# Designing a nanobody against nucleoside 2-deoxyribosyltransferase

The target is nucleoside 2-deoxyribosyltransferase from Gammaproteobacteria.

Target sequence: MEITNSKKLVCITGNVWTGSRDAPRRLLVNHGFVRPTWFTTRQHITDAEYRHIPEAAFHLARMNGEILASMDYHGDFMGIMHSDLALALDSAEIGALVVGPQEIAAQIAAKEARAILFTFKDSAMERSRLLDDAERNGQLHRIDVDMLQPGAWNDAYHQILKVIGL

Starting nanobody, numbered sequentially rather than by an antibody scheme: QVQLQESGGGLVQAGGSLRLSCAASAAIFRMDLMGWYRQAPGKERAAAAAATSSGKAFAADSVKGRFTISRDNAKNTVYLQMNSLKPEDTAVYYCAALGPGELNAKYWGQGTQVTVSS

The predicted pose of the binder on its target:
Amino acid sequence: MEITNSKKLVCITGNVWTGSRDAPRRLLVNHGFVRPTWFTTRQHITDAEYRHIPEAAFHLARMNGEILASMDYHGDFMGIMHSDLALALDSAEIGALVVGPQEIAAQIAAKEARAILFTFKDSAMERSRLLDDAERNGQLHRIDVDMLQPGAWNDAYHQILKVIGL
Amino acid sequence: QVQLQESGGGLVQAGGSLRLSCAASAAIFRMDLMGWYRQAPGKERAAAAAATSSGKAFAADSVKGRFTISRDNAKNTVYLQMNSLKPEDTAVYYCAALGPGELNAKYWGQGTQVTVSS
């Protein structure tokens, strides 16, 4: 499926948001963002956000160039397929939203020039070539909030809206 | 630079067997994943079988139970045993390798023709 340039692709990475309200949830509810389905090779998952694939399917998909981003996860693999991103973008009013580990976000930014990455200034982020490239390309934005202060979640949400033009 | 060279292709009757070999010019234990792709006439190249550096082996559903991949790191060689061959297995077979973290094959062989006649 061909992905249109009019839809947005937002990645949020770094420390997990913890509060009564979550900027990711507000983007999904208020702005028509859709999360791509993630895959995992981990058996017996109960999380509806993931679909199980056998390890064989992961390796073959990797050989066939079908994987957008992946990482090791407790002896298993997890990630997002190109087709699952495409499906999310096709169904979304505004765009697709990925909230996840730095490794996943960096890989997405490397493959999708439209991707806009958000992290927090106090986040313990490891430097990597892919993140350095994303920053050089203007794809990485650091949200400046104190996550220990009341209202930090709302402040972060509005910073995100400002960057993505909403 | 890693060079991969396939051998063992040819013409075989349906129901027959072939064993493909892929010799590598360098230590393949550094390759996270090695595998065999095939490209049938008019179709895109697709993975048929894969083997991890630890020796785990996987095959695509279309050949599962008939094709077996094995990997001998000491001999820098990957094998594809193909049994119960069918005309639809006719294709050019390529050996390929992916390094750690790579999502696309980086090293490719020249390909070897397998033709299965009815």

All structures and binding outcomes here are computed predictions, not measurements.

## CDR1 and CDR2 along the target helix

Trial 1 is Thr52Glu, and this form of the binder is predicted to grip the target far less tightly. Thr52, in CDR2, rests against target His59, whereas the variant has no reliable pose. A long, charged side chain may suit this spot poorly, especially near target Glu55. The starting design remains the parent sequence, the one on which the next trial builds.

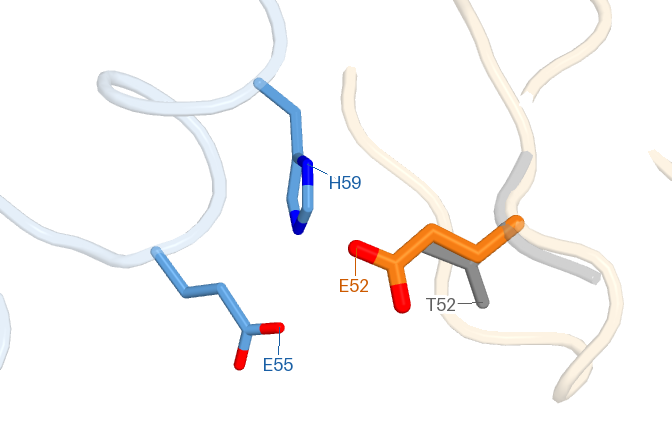
Thr52Glu is overlaid on the earlier pose, with the old side chain gray, the new one orange, and target Glu55 and His59 blue. The close-ups each come from a single predicted structure, whose polar contacts are dashed; the text goes by what most predictions agree on, which may be fewer bonds.

Under Gly35Pro, trial 2, interaction with the target is expected to be strongly disfavoured. Gly35 of CDR1 only grazes target Met63, and with proline the binder cannot be placed with confidence. Proline restricts the backbone and removes an amide hydrogen, so it may distort the local fold. Glycine stays.

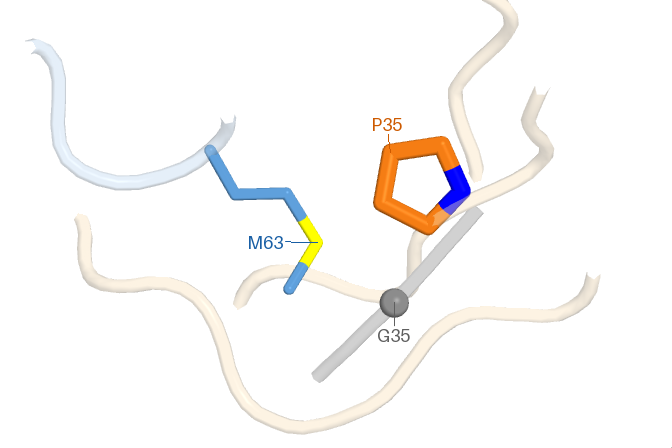
Gly35Pro is shown beside target Met63.

In trial 3, modelling Phe58Met suggests essentially unchanged binding. The CDR2 phenylalanine lies against target Glu55, Ala56 and His59; methionine keeps Ala56 and His59 and trades Glu55 for Leu60. A flexible hydrophobic chain can apparently stand in for the ring, but the parent sequence keeps Phe58.

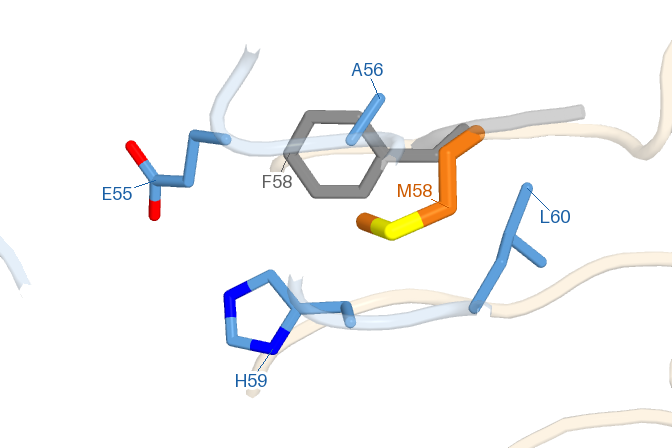
Phe58Met is shown with target Glu55, Ala56, His59 and Leu60.

## CDR3 and the neighbouring loops

The binder bearing Leu98Ile and Gly101Ser, trial 4, is predicted to underperform the parent sequence. In CDR3, Leu98 leans on target Arg62 and Gly101 brushes it. The variant has no dependable pose, and the effect of a branched isoleucine cannot be separated from that of losing glycine. Neither substitution is kept.

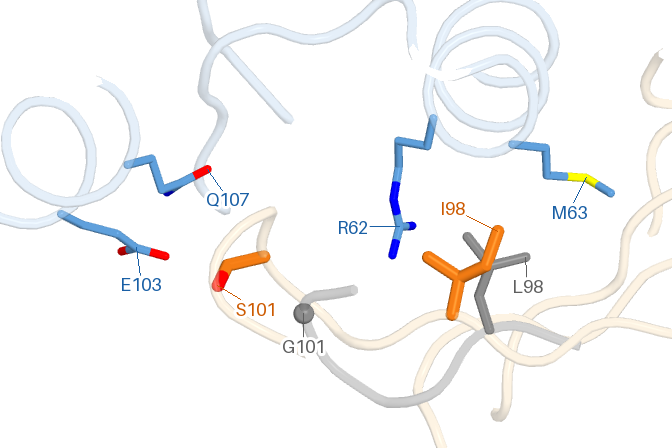
Leu98Ile and Gly101Ser appear with target Arg62, Met63, Glu103 and Gln107.

If the binder acquires Phe58Gln, as in trial 5, the complex is expected to be much less stable. The ring's packing on target Glu55, Ala56 and His59 gives way to an uncertain pose. Glutamine is close in size to the tolerated methionine, which points to polarity as the problem. It is discarded.

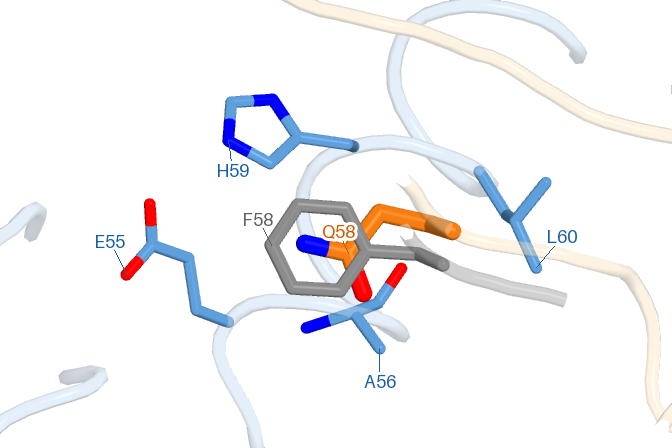
Phe58Gln is drawn with target Glu55, Ala56, His59 and Leu60.

Trial 6 combines Asp32Glu and Leu98Phe, and this form is predicted to grip the target more tightly. In CDR1, Glu32 preserves the salt bridge that aspartate makes with target Arg62. Where Leu98 meets Arg62, Phe98 reaches target Met63, a good partner for an aromatic ring. Either the longer acid or the larger hydrophobe could be responsible, and both enter the parent sequence.

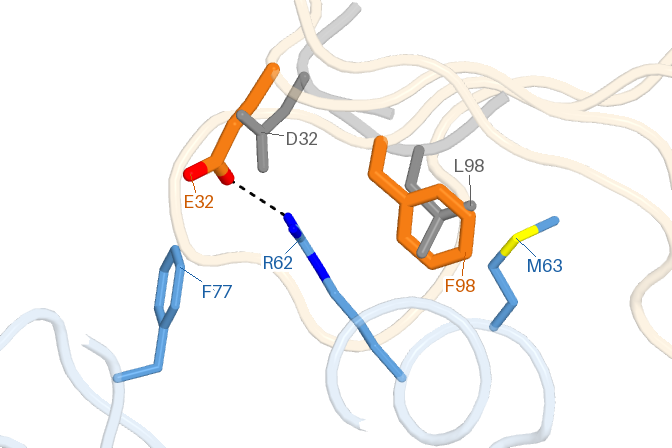
Asp32Glu and Leu98Phe appear with target Arg62, Met63 and Phe77.

Under Pro100Arg, trial 7, the modelled interaction is favoured. Pro100 in CDR3 has no lasting contact with the target. Arginine forms a salt bridge with target Asp72, hydrogen-bonds to the backbone of Gly75 and lies against Phe77. Its length and charge seem to extend the interface onto the target's strands, and it is carried forward.

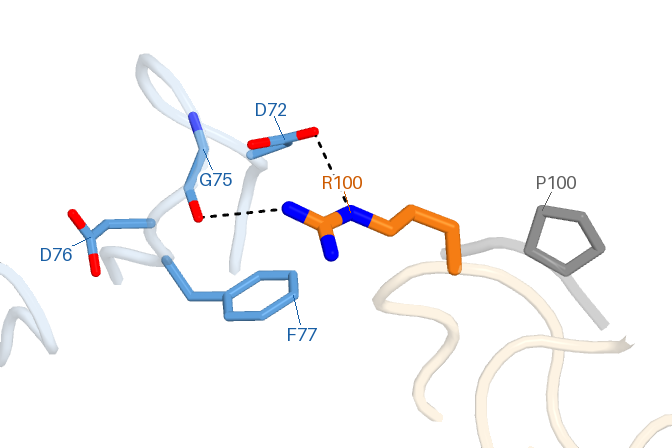
Pro100Arg is shown with target Asp72, Gly75, Asp76 and Phe77.

In trial 8, modelling Ser54Glu suggests about the same binding. Neither side chain at this CDR2 position engages the target steadily, which probably explains why an acid is tolerated here but not at position 52. Ser54 stays.

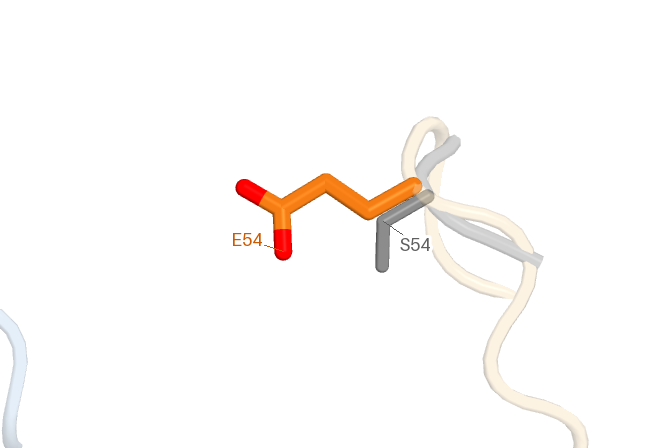
Ser54Glu is shown with no target residue near enough to draw.

The binder bearing Phe58Tyr and Phe98Val, trial 9, is predicted to fall far short of the parent sequence. Tyr58 retains contact with target Ala56 and His59 and adds packing and a hydrogen bond to Glu55. Val98, however, only skims target Arg62 and Met63, both of which Phe98 covers in the current parent. Binder Leu33 also loses Arg62, and Arg100 loses Asp72 and Phe77. The smaller valine plausibly loosens CDR3, although neither substitution is tested alone. Both are dropped.

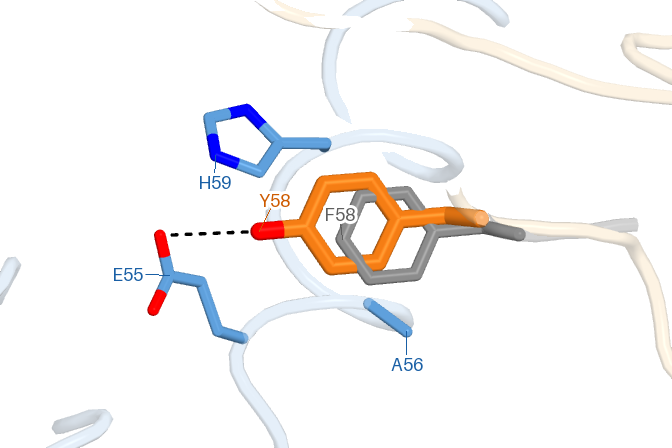
Phe58Tyr is drawn with target Glu55, Ala56 and His59.

If the binder acquires Glu102Tyr, as in trial 10, the complex is computed to be less stable. This CDR3 position keeps its backbone hydrogen bond to target Arg62. Binder Leu103 gains contact with that arginine, but Leu33 loses its packing there and Gly99 its backbone hydrogen bond. The bulky ring may rearrange the arginine's surroundings, and Glu102 is retained.

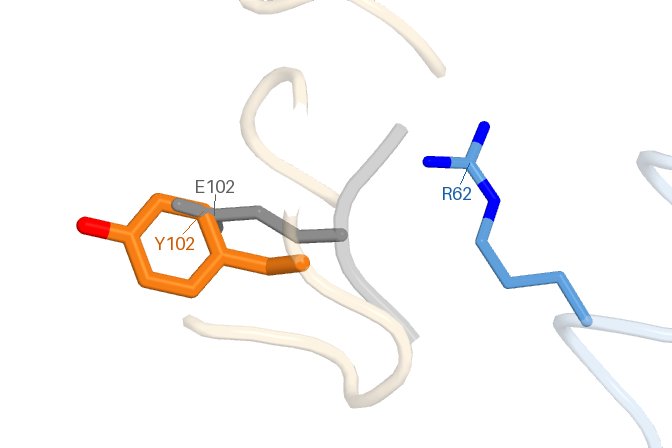
Glu102Tyr is shown beside target Arg62.

## The surface around target His59 and Met63

Trial 11 pairs Phe58Trp with Phe98Gln, and this form is predicted to hold the target far less tightly. In the parent sequence, Phe58 touches target Ala56 and His59, while Phe98 covers Arg62 and Met63. No trustworthy pose emerges for the variant. Tryptophan may be too large, glutamine too polar, or both, and neither is kept.

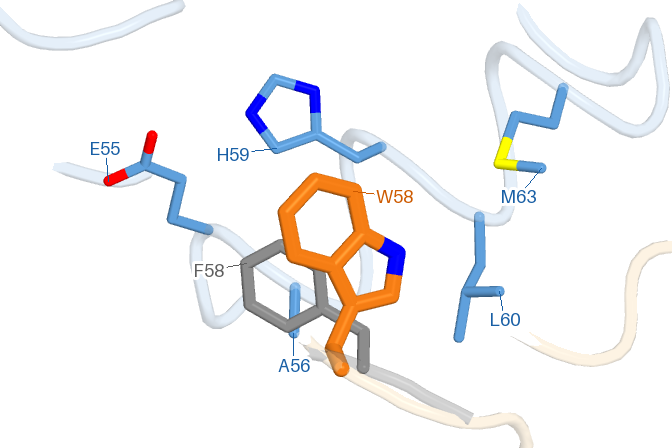
Phe58Trp appears with target Glu55, Ala56, His59, Leu60 and Met63.

Under Met31Leu and Phe58Met, trial 12, interaction with the target is expected to be favoured. Position 31 in CDR1 has no steady contact before or after. Met58 adds target Leu60 to the Ala56 and His59 contacts, while binder Glu32 now sits near the like charge of target Glu55. Since Phe58Met alone is neutral in an earlier background, the contacts do not settle where the gain comes from. Both substitutions join the parent sequence.

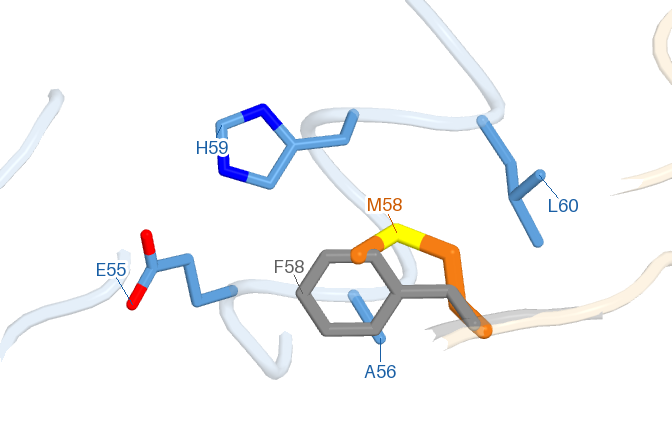
Phe58Met is drawn against target Glu55, Ala56, His59 and Leu60.

In trial 13, modelling Met58His suggests poorer binding. Histidine still meets target Ala56 and His59 but misses Leu60. Phenylalanine also misses Leu60 and is tolerated, so polarity is the likelier cause, as with glutamine. Met58 stays.

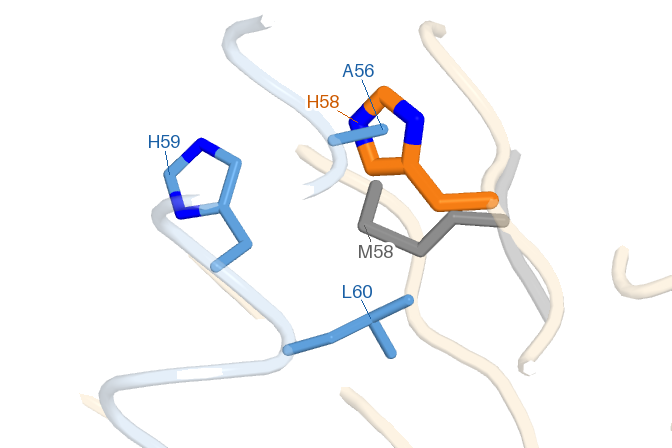
Met58His is shown with target Ala56, His59 and Leu60.

The binder bearing Thr52Ser, trial 14, is predicted to perform much like the parent sequence. Without threonine's methyl group, the steady contact with target His59 disappears. That contact seems to contribute little, so the glutamate penalty in trial 1 probably reflects added charge or bulk. Thr52 is retained.

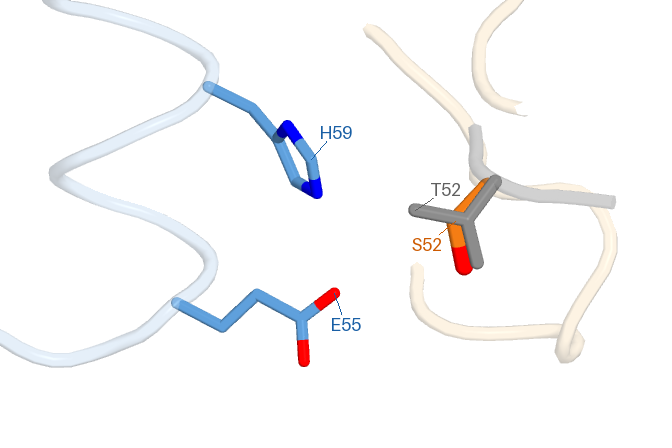
Thr52Ser appears beside target Glu55 and His59.

## CDR3 around target Arg62 and Ile67

If the binder acquires Glu102Gly, as in trial 15, the complex is expected to be about as stable as before. The hydrogen bond to target Arg62 comes from the binder's backbone, so glycine makes it too. The side chain appears dispensable, although tyrosine shows that not every replacement fits. Glu102 stays.

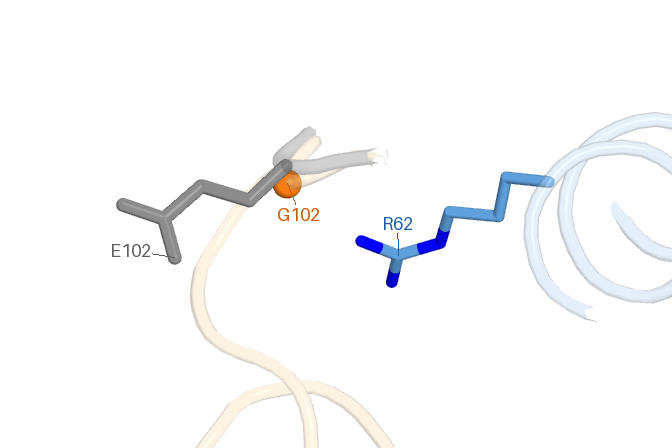
Glu102Gly is drawn with target Arg62.

Trial 16 is Gly101Trp, and this form is predicted to grip the target less tightly. Gly101 lightly touches the target's Phe58, Arg62, Ser70 and Phe77. Tryptophan packs against target Met71, Asp72 and Phe77, but Arg62 loses its salt bridge with binder Glu32 and its contact with Leu33. The new packing seems not to repay that disruption, and glycine is kept.

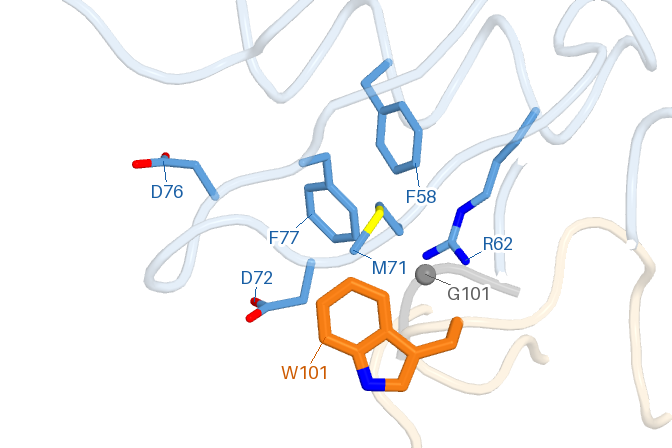
Gly101Trp is shown among target Phe58, Arg62, Met71, Asp72, Asp76 and Phe77.

Under Gly101Pro and Leu103Glu, trial 17, the modelled interaction is strongly disfavoured. Pro101 presses on target Arg62, Ser70 and Phe77, while binder Glu103 gives up leucine's contact with target Ile67 and finds no steady replacement. Binder Glu32 gains target Phe77 but exchanges one acidic neighbour, Glu55, for another, Asp72. Binder Arg100 loses its salt bridge to Asp72, and Leu33 loses Arg62. A stiffened loop or a charge at a hydrophobic site could each be to blame, and both substitutions are dropped.

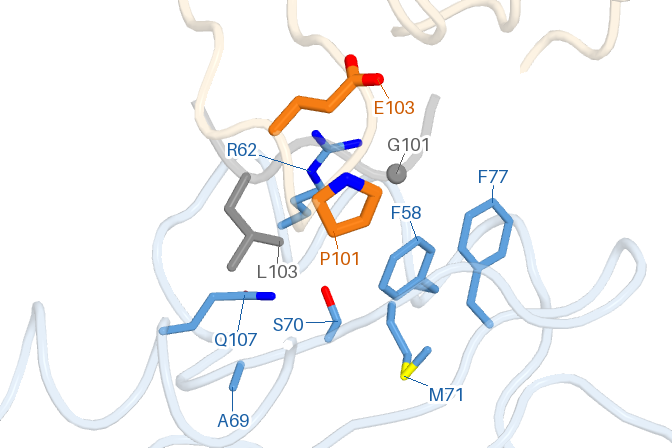
Gly101Pro and Leu103Glu appear with target residues including Arg62, Ala69, Ser70 and Phe77.

In trial 18, modelling Leu103Phe suggests far poorer binding. Leucine rests on target Ile67, and phenylalanine also reaches Ala69, Gln107 and Lys111. Binder Glu32 is no longer near target Glu55, yet Leu33 and Phe98 both lose their packing on target Arg62. The larger ring may lever the binder away from these central contacts. Leu103 stays.

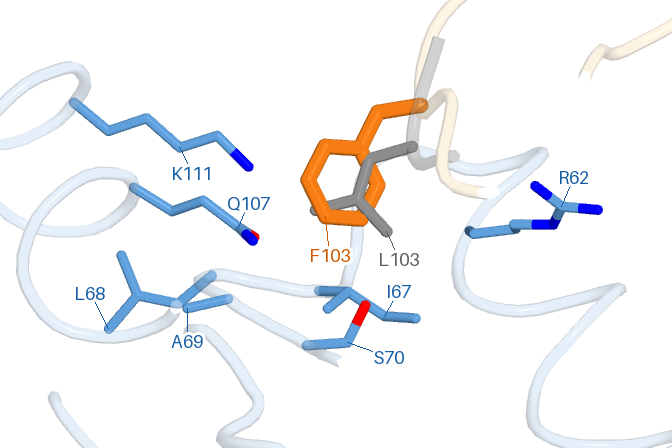
Leu103Phe is shown with target residues including Arg62, Ile67, Ala69, Gln107 and Lys111.

## The whole interface

The best design is the one from trial 12, carrying Met31Leu, Asp32Glu, Phe58Met, Leu98Phe and Pro100Arg. It is predicted to bind far better than the starting nanobody, and its interface is modelled with confidence.

Final sequence: QVQLQESGGGLVQAGGSLRLSCAASAAIFRLELMGWYRQAPGKERAAAAAATSSGKAMAADSVKGRFTISRDNAKNTVYLQMNSLKPEDTAVYYCAAFGRGELNAKYWGQGTQVTVSS

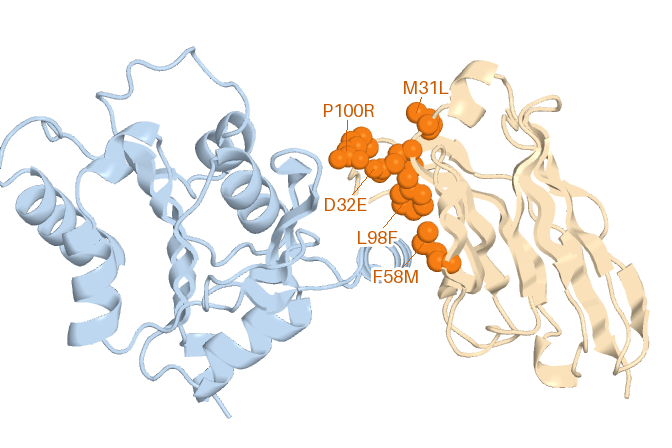
The final complex shows the target in pale blue, the binder in pale orange and the substituted side chains as orange spheres.

The predictions favour a binder that surrounds target Arg62 and Met63. Arg62 takes a salt bridge from binder Glu32 and backbone hydrogen bonds from Gly99 and Glu102, while the hydrophobic Leu33 and Phe98 cover both target residues. Binder Tyr37, Ala47 and Ala50 also pack around Met63, though no trial varies them.

On the flanks, the predictions favour methionine or phenylalanine at binder position 58, against target Ala56 and His59, and arginine at 100, reaching target Asp72, Gly75 and Phe77. They also favour a small, uncharged residue at 52, glycine at 35 and 101, and leucine at 103 against target Ile67.

They disfavour glutamate at 52, proline at 35, polar residues at 58 and aromatic bulk at 101 to 103. Smaller or polar residues at 98 also look unfavourable, though only paired substitutions support this. Extra contacts at the edge repeatedly accompany weaker predicted binding when the packing around target Arg62 is disturbed.